Side-chain swaps in a minibinder designed against YeeF

The target was YeeF from Bacillota, possibly a single domain of the protein: MTEGGGVIKGREYSQHAMERMAPNTPQVRAELSRRAEKTAEQLGYKQGTQKYYEFCKKYVDPRNIPPSVIEDAIASTKPVAGKIVGTFVHETADVKVIVNANGKIVTVIPK

The starting design was a helical minibinder of 78 residues: MSAEEFRRAEMRDPARAEAAARAGRYGEAIRLTERLLERNKNLYDDLEARGVDPEMAEEVFDVTMIYMEELKALRARQ

Here is the predicted structure of the unmutated complex.
């Protein structure tokens, strides 16, 4: 699993979105745990604290969302303005997909 | 900081950071993005500690992650 975001069929995805799209396998969870710990330390959370534990637990959230589910959500819905200025939300029964004005996938929220 | 002050800053600062980055002013973009990151991280910690608005906490968590990514990218280009 690569670090950073990526491009899938001409659409840019944030790293955060790709991490949540990843399959829920032991290999993926191990890599995400490593990334979670590094990120927690960068944000100033102290190893061994409840905040550190809760942050890592929330970070490691692979939901096995195929890119086709995300593309279908975008194609089948009209976007509504997101809570963050300059973002737009495509929502289906399965997923909430948040894009920016350029069409980059900012985050995905499974339902 | 009040909820209204937070909202106004969140509306203003991302556009300013983006404009600075497009102009090659990476130091300014980094400083603005660091402020966005700090405010959202602090709000996330507060919401989690209080336990009263889990939907908001989830959204603020996601936003914090996005600003982390943007900050890393800006620092790599500086």
């Amino acid at each position: 699993m690569t670090e950073g975001g990526g491009v899938i069929k001409g659409r840019e995805y944030s790293q955060h979105a790709m991490e949540r799209m990843a399959p829920n396998t032991p290999q993926v969870r191990a890599e995400l745990s490593r990334r979670a710990e590094k990120t927690a330390e960068q944000l100033g959370y102290k190893q061994g604290t409840q905040k550190y534990y809760e942050f890592c637990k929330k970070y490691v959230d692979p939901r096995n969302i195929p890119p086709s589910v995300i593309e279908d959500a975008i194609a089948s819905t009209k976007p509504v303005a997101g809570k963050i200025v300059g973002t737009f939300v495509h929502e289906t029964a399965d997923v909430k997909v948040i894009v920016n004005a350029n069409g980059k996938i900012v985050t995905v929220i499974p339902k | 900081m009040s909820a209204e002050e937070f909202r106004r800053a969140e509306m203003r600062d991302p556009a300013r950071a983006e404009a600075a980055a497009r102009a090659g002013r990476y130091g300014e973009a980094i400083r603005l993005t660091e402020r966005l990151l700090e405010r959202n991280k602090n709000l996330y910690d507060d919401l989690e500690a209080r336990g009263v608005d889990p939907e908001m906490a989830e959204e603020v968590f996601d936003v914090t992650m996005i600003y982390m990514e943007e900050l890393k990218a800006l620092r790599a280009r500086q």

The site on the target included helical residues such as H16, R20, L43, F55, K58 and Y59, strand residues such as K104, V106 and T107, and loop residues such as Y45, K83, I84 and V85. The binder met it mainly through helix 3, with support from helices 1 and 2. All structures and outcomes here were predicted by a model, and none was measured. Each step applied one or more swaps to the running best, initially the starting design, and was compared with it.

The first step, M68->E in helix 3, left predicted binding about the same. Methionine had rested against the target's Q42 and L43, whereas glutamate touched T39, which the binder's M65 stopped contacting. This position seemed to tolerate a charge, but the swap was not kept.

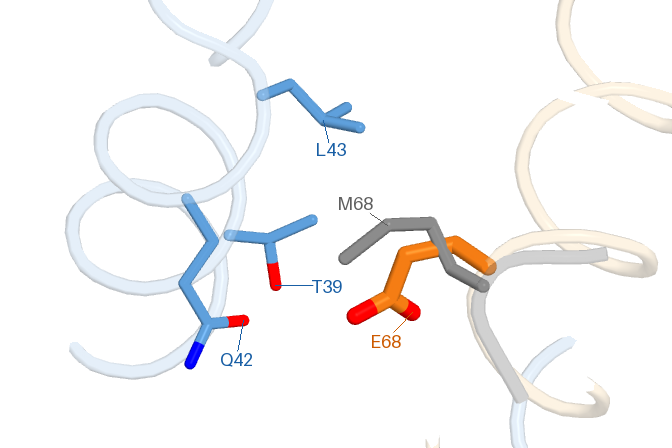
M68->E with the target's T39, Q42 and L43, showing the old side chain in gray, the new one in orange and target residues in blue. Each close-up shows one of several predicted models, with close polar atoms joined by dashes; the text follows the consensus of the predictions, so the two can differ.

E59->L with D62->N, both in helix 3, ranked lower. Leucine reached the target's I84 and I98 but gave up the salt bridge to K83. Asparagine hydrogen-bonded to the target's H16 and T107 but lost the salt bridge to R20. Removing negative charges beside positive partners probably cost more than the new contacts returned.

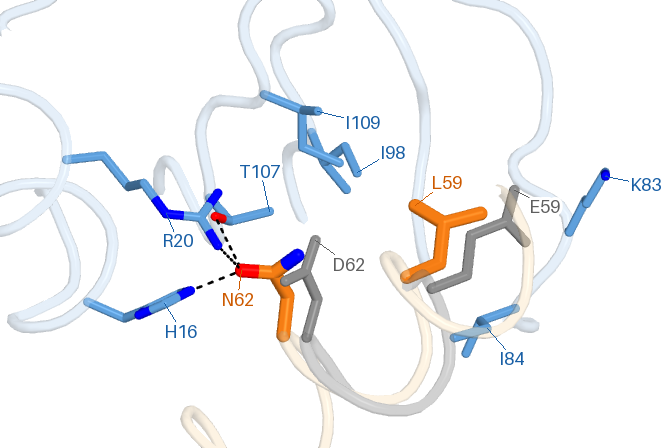
E59->L and D62->N with the target's H16, R20, K83, I84, I98 and T107.

Predicted binding was weaker with K41->R in helix 2 and F61->L in helix 3. Arginine lay against the target's L43 and Y45 just as lysine had. Phenylalanine had touched the target's H16, F55, K58 and Y59, while leucine reached only F55, and the binder's D62 lost its hold on H16. The missing ring was the likelier cause, though the pair was not separated.

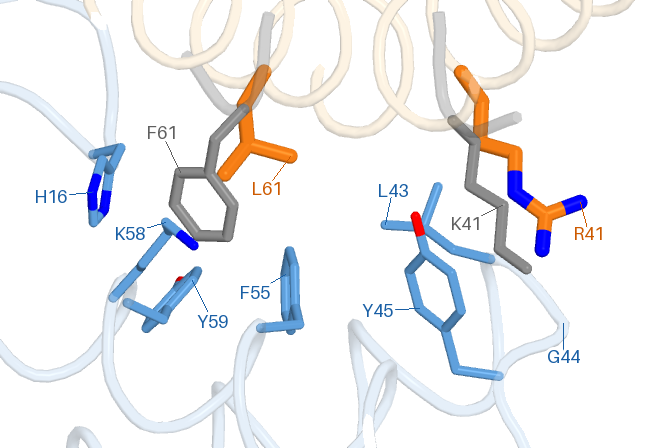
K41->R and F61->L with the target's H16, L43, Y45, F55, K58 and Y59.

The calculation disfavored D45->L in helix 2 combined with F61->Y. Leucine still touched the target's Y45 but could not form aspartate's hydrogen bond to it. Tyrosine retained the target's F55 and K58 and lost H16 and Y59, perhaps because its hydroxyl did not fit there. Either swap could have been responsible.

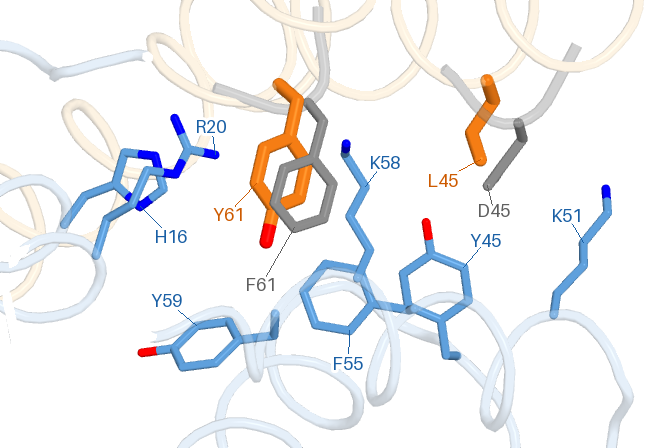
D45->L and F61->Y with the target's H16, Y45, F55, K58 and Y59.

L37->F in helix 2, together with D62->E, ranked far lower. Phenylalanine touched the target's L43 as leucine had. Glutamate preserved the salt bridge to the target's R20, but its hydrogen bond went to T107 instead of H16. The binder's F61 also lost the target's Y59, and M65 lost H16, so the larger side chains may have disturbed the seating of helix 3.

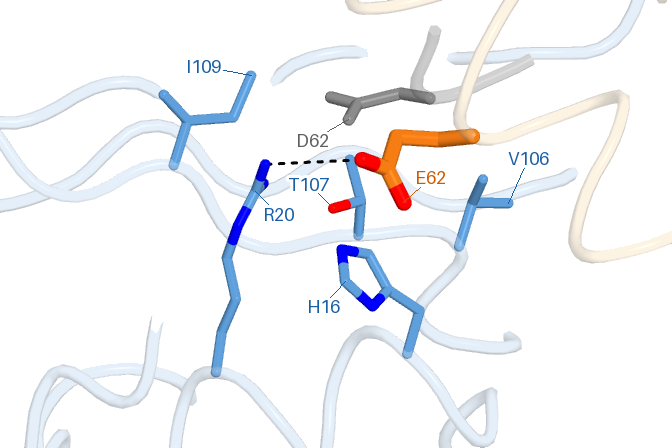
D62->E with the target's H16, R20 and T107.

M11->L in helix 1 made no real difference to the ranking. Methionine had leaned on the target's V85, which the shorter leucine only grazed, suggesting that this contact contributed little. The starting design remained the running best.

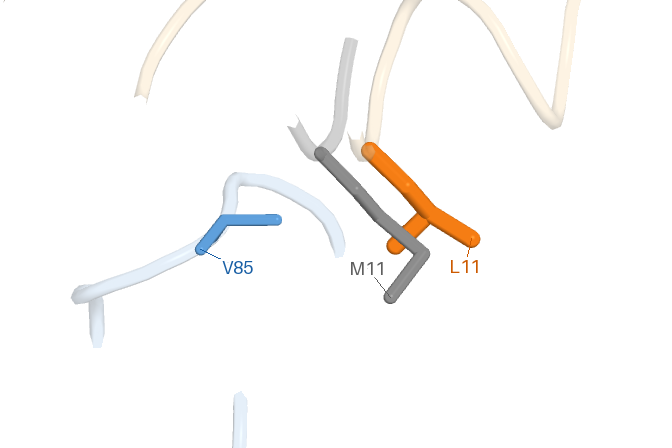
M11->L with the target's V85.

With M11->R and T64->V, predicted binding was stronger, and both were carried forward. Arginine lay against the target's V85 much as methionine had. In helix 3, threonine had scarcely reached the target's L43, whereas valine settled against it. Replacing a hydroxyl with a methyl suits a leucine neighbor, although the gain belonged to the pair.

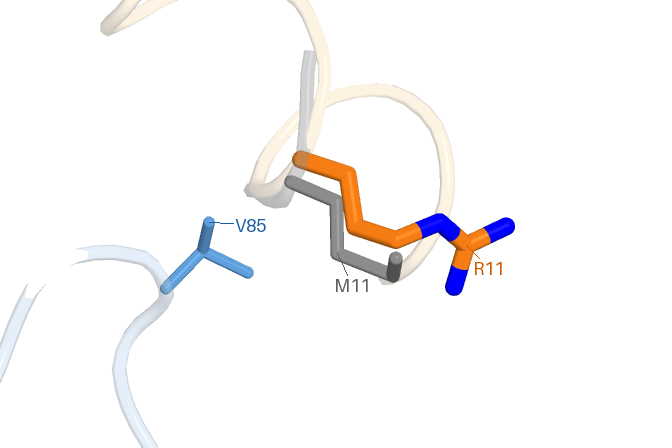
M11->R with the target's V85.

F61->M and M65->L, a helical turn apart, lowered predicted affinity. Methionine at 61 gained the target's L43 but lost K58. Leucine at 65 kept the target's F55 and Y59 but no longer reached H16 or T39, and helix 2 shed contacts too. The original ring and flexible methionine seemed to fill this aromatic patch better.

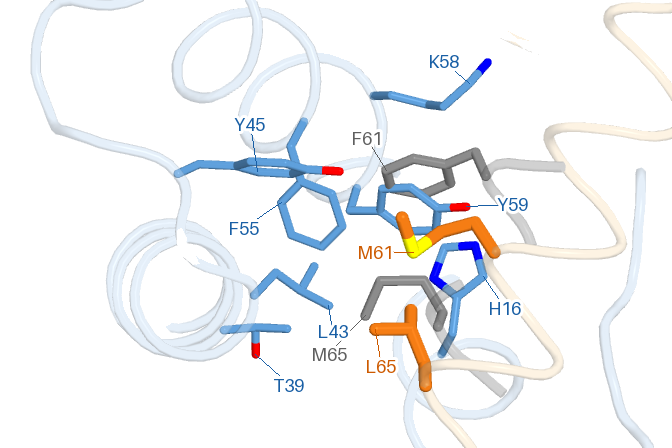
F61->M and M65->L with the target's H16, T39, L43, F55, K58 and Y59.

I66->F alone, in helix 3, ranked higher and became the running best. Isoleucine had touched the target's V106, and the larger ring extended to K104, whose long carbon chain offers nonpolar surface. Helix 1 also gained contacts, with P14 meeting the target's V85 and G86 and E18 hydrogen-bonding to N102. These gains apparently outweighed losses that included the salt bridge from the binder's E59 to the target's K83.

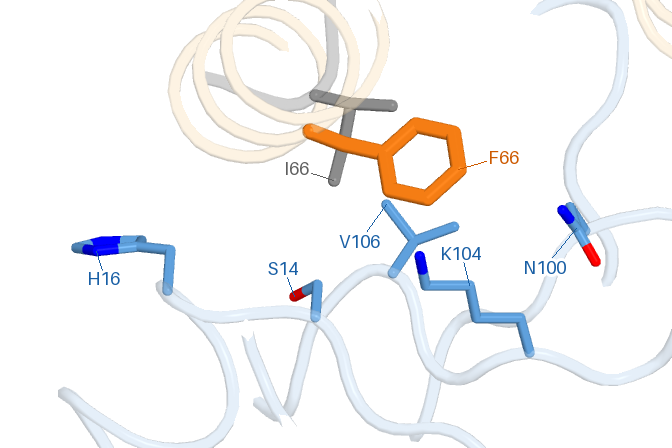
I66->F with the target's K104 and V106.

Predicted affinity was lower for F61->D with Y67->L, both in helix 3. Aspartate formed a salt bridge with the target's K58 but abandoned the packing against F55 and Y59. Tyrosine at 67 had only brushed the target's V85, and leucine found no lasting partner. New salt bridges, here and elsewhere, seemed a poor substitute for the ring at 61.

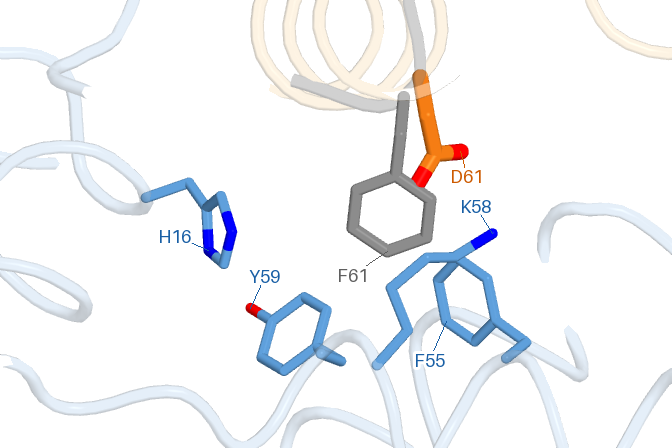
F61->D with the target's F55, K58 and Y59.

D45->E with M68->L ranked level with the running best and was not kept. Glutamate maintained the hydrogen bond to the target's Y45 and also packed against it. Leucine held the target's L43 but let go of Q42, which hydrogen-bonded to the binder's K72 instead. Both positions appeared to accept conservative changes.

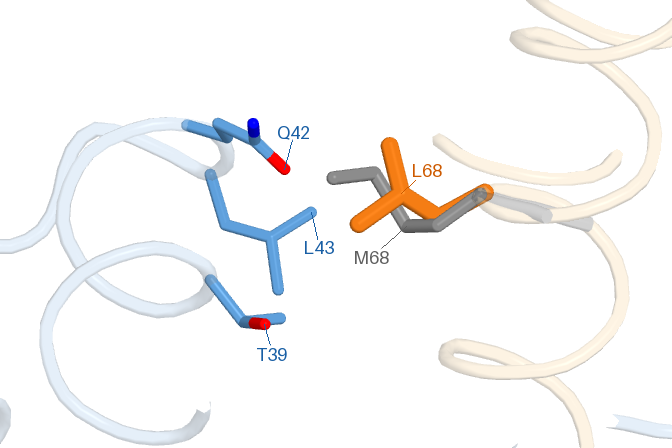
M68->L with the target's T39, Q42 and L43.

The calculation was indifferent to E18->A in helix 1 paired with F66->Y. Alanine removed the hydrogen bond to the target's N102, while tyrosine added one to N100 and stayed against K104 and V106. These effects may have canceled, or the ring may simply have mattered more than either bond.

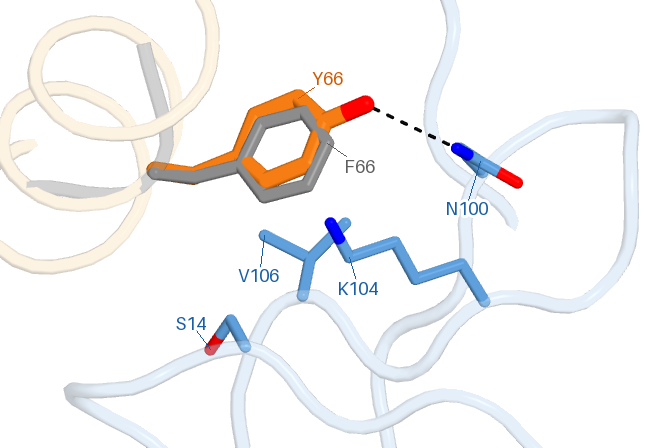
F66->Y with the target's N100, K104 and V106.

Predicted binding hardly moved with K41->M and D45->Y. Methionine kept the target's L43 but lost Y45, and the new tyrosine made only glancing contact where aspartate had formed a hydrogen bond. The binder's V64 also slipped off the target's L43. The contacts did not explain why these losses were tolerated.

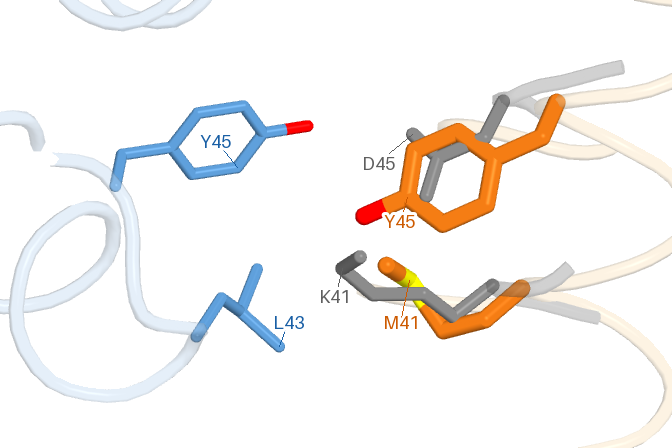
K41->M and D45->Y with the target's L43 and Y45.

P14->I in helix 1, combined with D45->E, was favored by the calculation, and both entered the running best. Proline had touched the target's V85 and G86. Isoleucine touched only V85, but the binder's R7 and E10 now joined it there, perhaps because removing proline let the helix sit differently. Glutamate again added packing to the hydrogen bond with the target's Y45. Its earlier appearance in a neutral pair hinted that P14->I mattered more, without proving it.

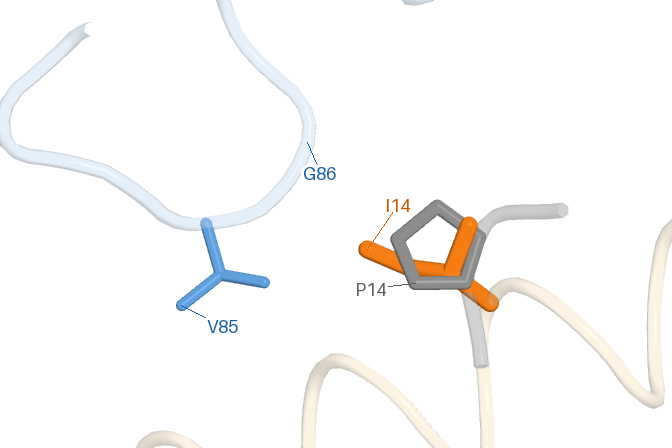
P14->I with the target's V85 and G86.

E45->Q with K72->L in helix 3 left predicted affinity essentially unchanged. Glutamine still hydrogen-bonded to the target's Y45, though it no longer packed there, so that bond did not seem to need a charge. Position 72 stayed peripheral, with lysine skimming the target's E3 and leucine skimming Q42. Neither swap was kept.

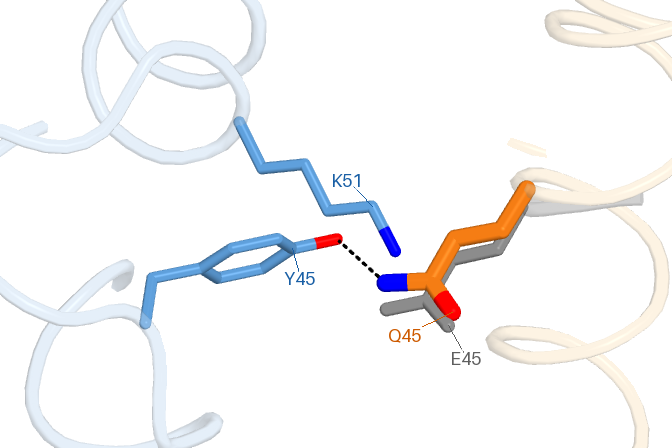
E45->Q with the target's Y45 and K51.

L37->V and E45->D together ranked about the same as the running best. The smaller valine nearly lost touch with the target's L43, while aspartate reproduced glutamate's hydrogen bond and packing with Y45. This fitted the view that side-chain length at 45 mattered little.

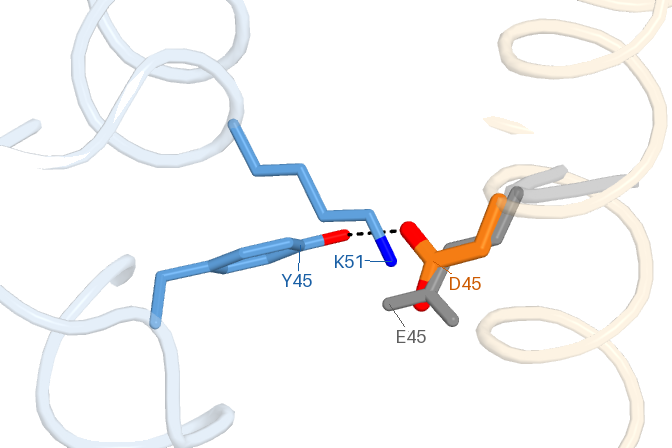
E45->D with the target's Y45 and K51.

Predicted binding was far weaker with F61->Q and E69->Y in helix 3. Glutamine hydrogen-bonded to the backbone of the target's F55 but lost Y59. Glutamate at 69 had accepted hydrogen bonds from the backbone of the target's Q15 and H16, near the start of a helix, where a negative charge is typically well suited. Tyrosine bonded to the target's Q15, T39 and Y59 instead. Losing both the ring at 61 and this backbone anchor plausibly explained the drop, though their shares were unknown.

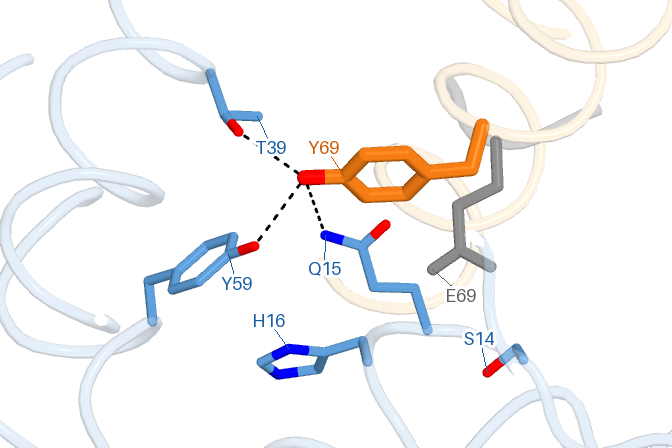
E69->Y with the target's S14, Q15, H16, T39 and Y59.

The best design overall carried M11->R, P14->I, D45->E, T64->V and I66->F. It ranked far higher than the start, and its interface was predicted with confidence.

Its sequence was: MSAEEFRRAERRDIARAEAAARAGRYGEAIRLTERLLERNKNLYEDLEARGVDPEMAEEVFDVVMFYMEELKALRARQ

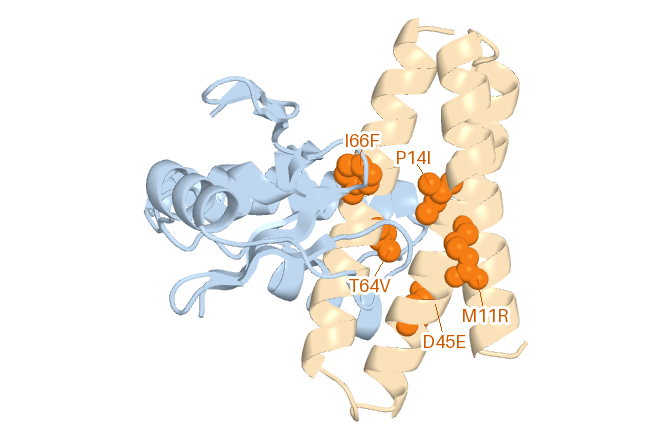
The final complex, with the target in pale blue, the binder in pale orange and side chains that differ from the start as orange spheres.

Against this target, the predictions favored an interface carried by helix 3. They favored phenylalanine at 61 against the target's F55, K58 and Y59, methionine at 65 beside H16, F55 and Y59, and an aromatic ring at 66 over K104 and V106. The preferred polar anchors were aspartate at 62, facing the target's R20 and T107, and glutamate at 69, facing the backbone of Q15 and H16. Valine at 64 against the target's L43, and arginine at 11 and isoleucine at 14 against V85, belonged to favored pairs. Binder positions 45, 68 and 72 appeared more permissive.

The predictions argued against replacing the binder's F61, neutralizing or lengthening D62, and trading E69 for a bulky ring, although each of these was tried only alongside another swap. Extra hydrogen bonds or salt bridges did not rescue designs that had given up those central contacts.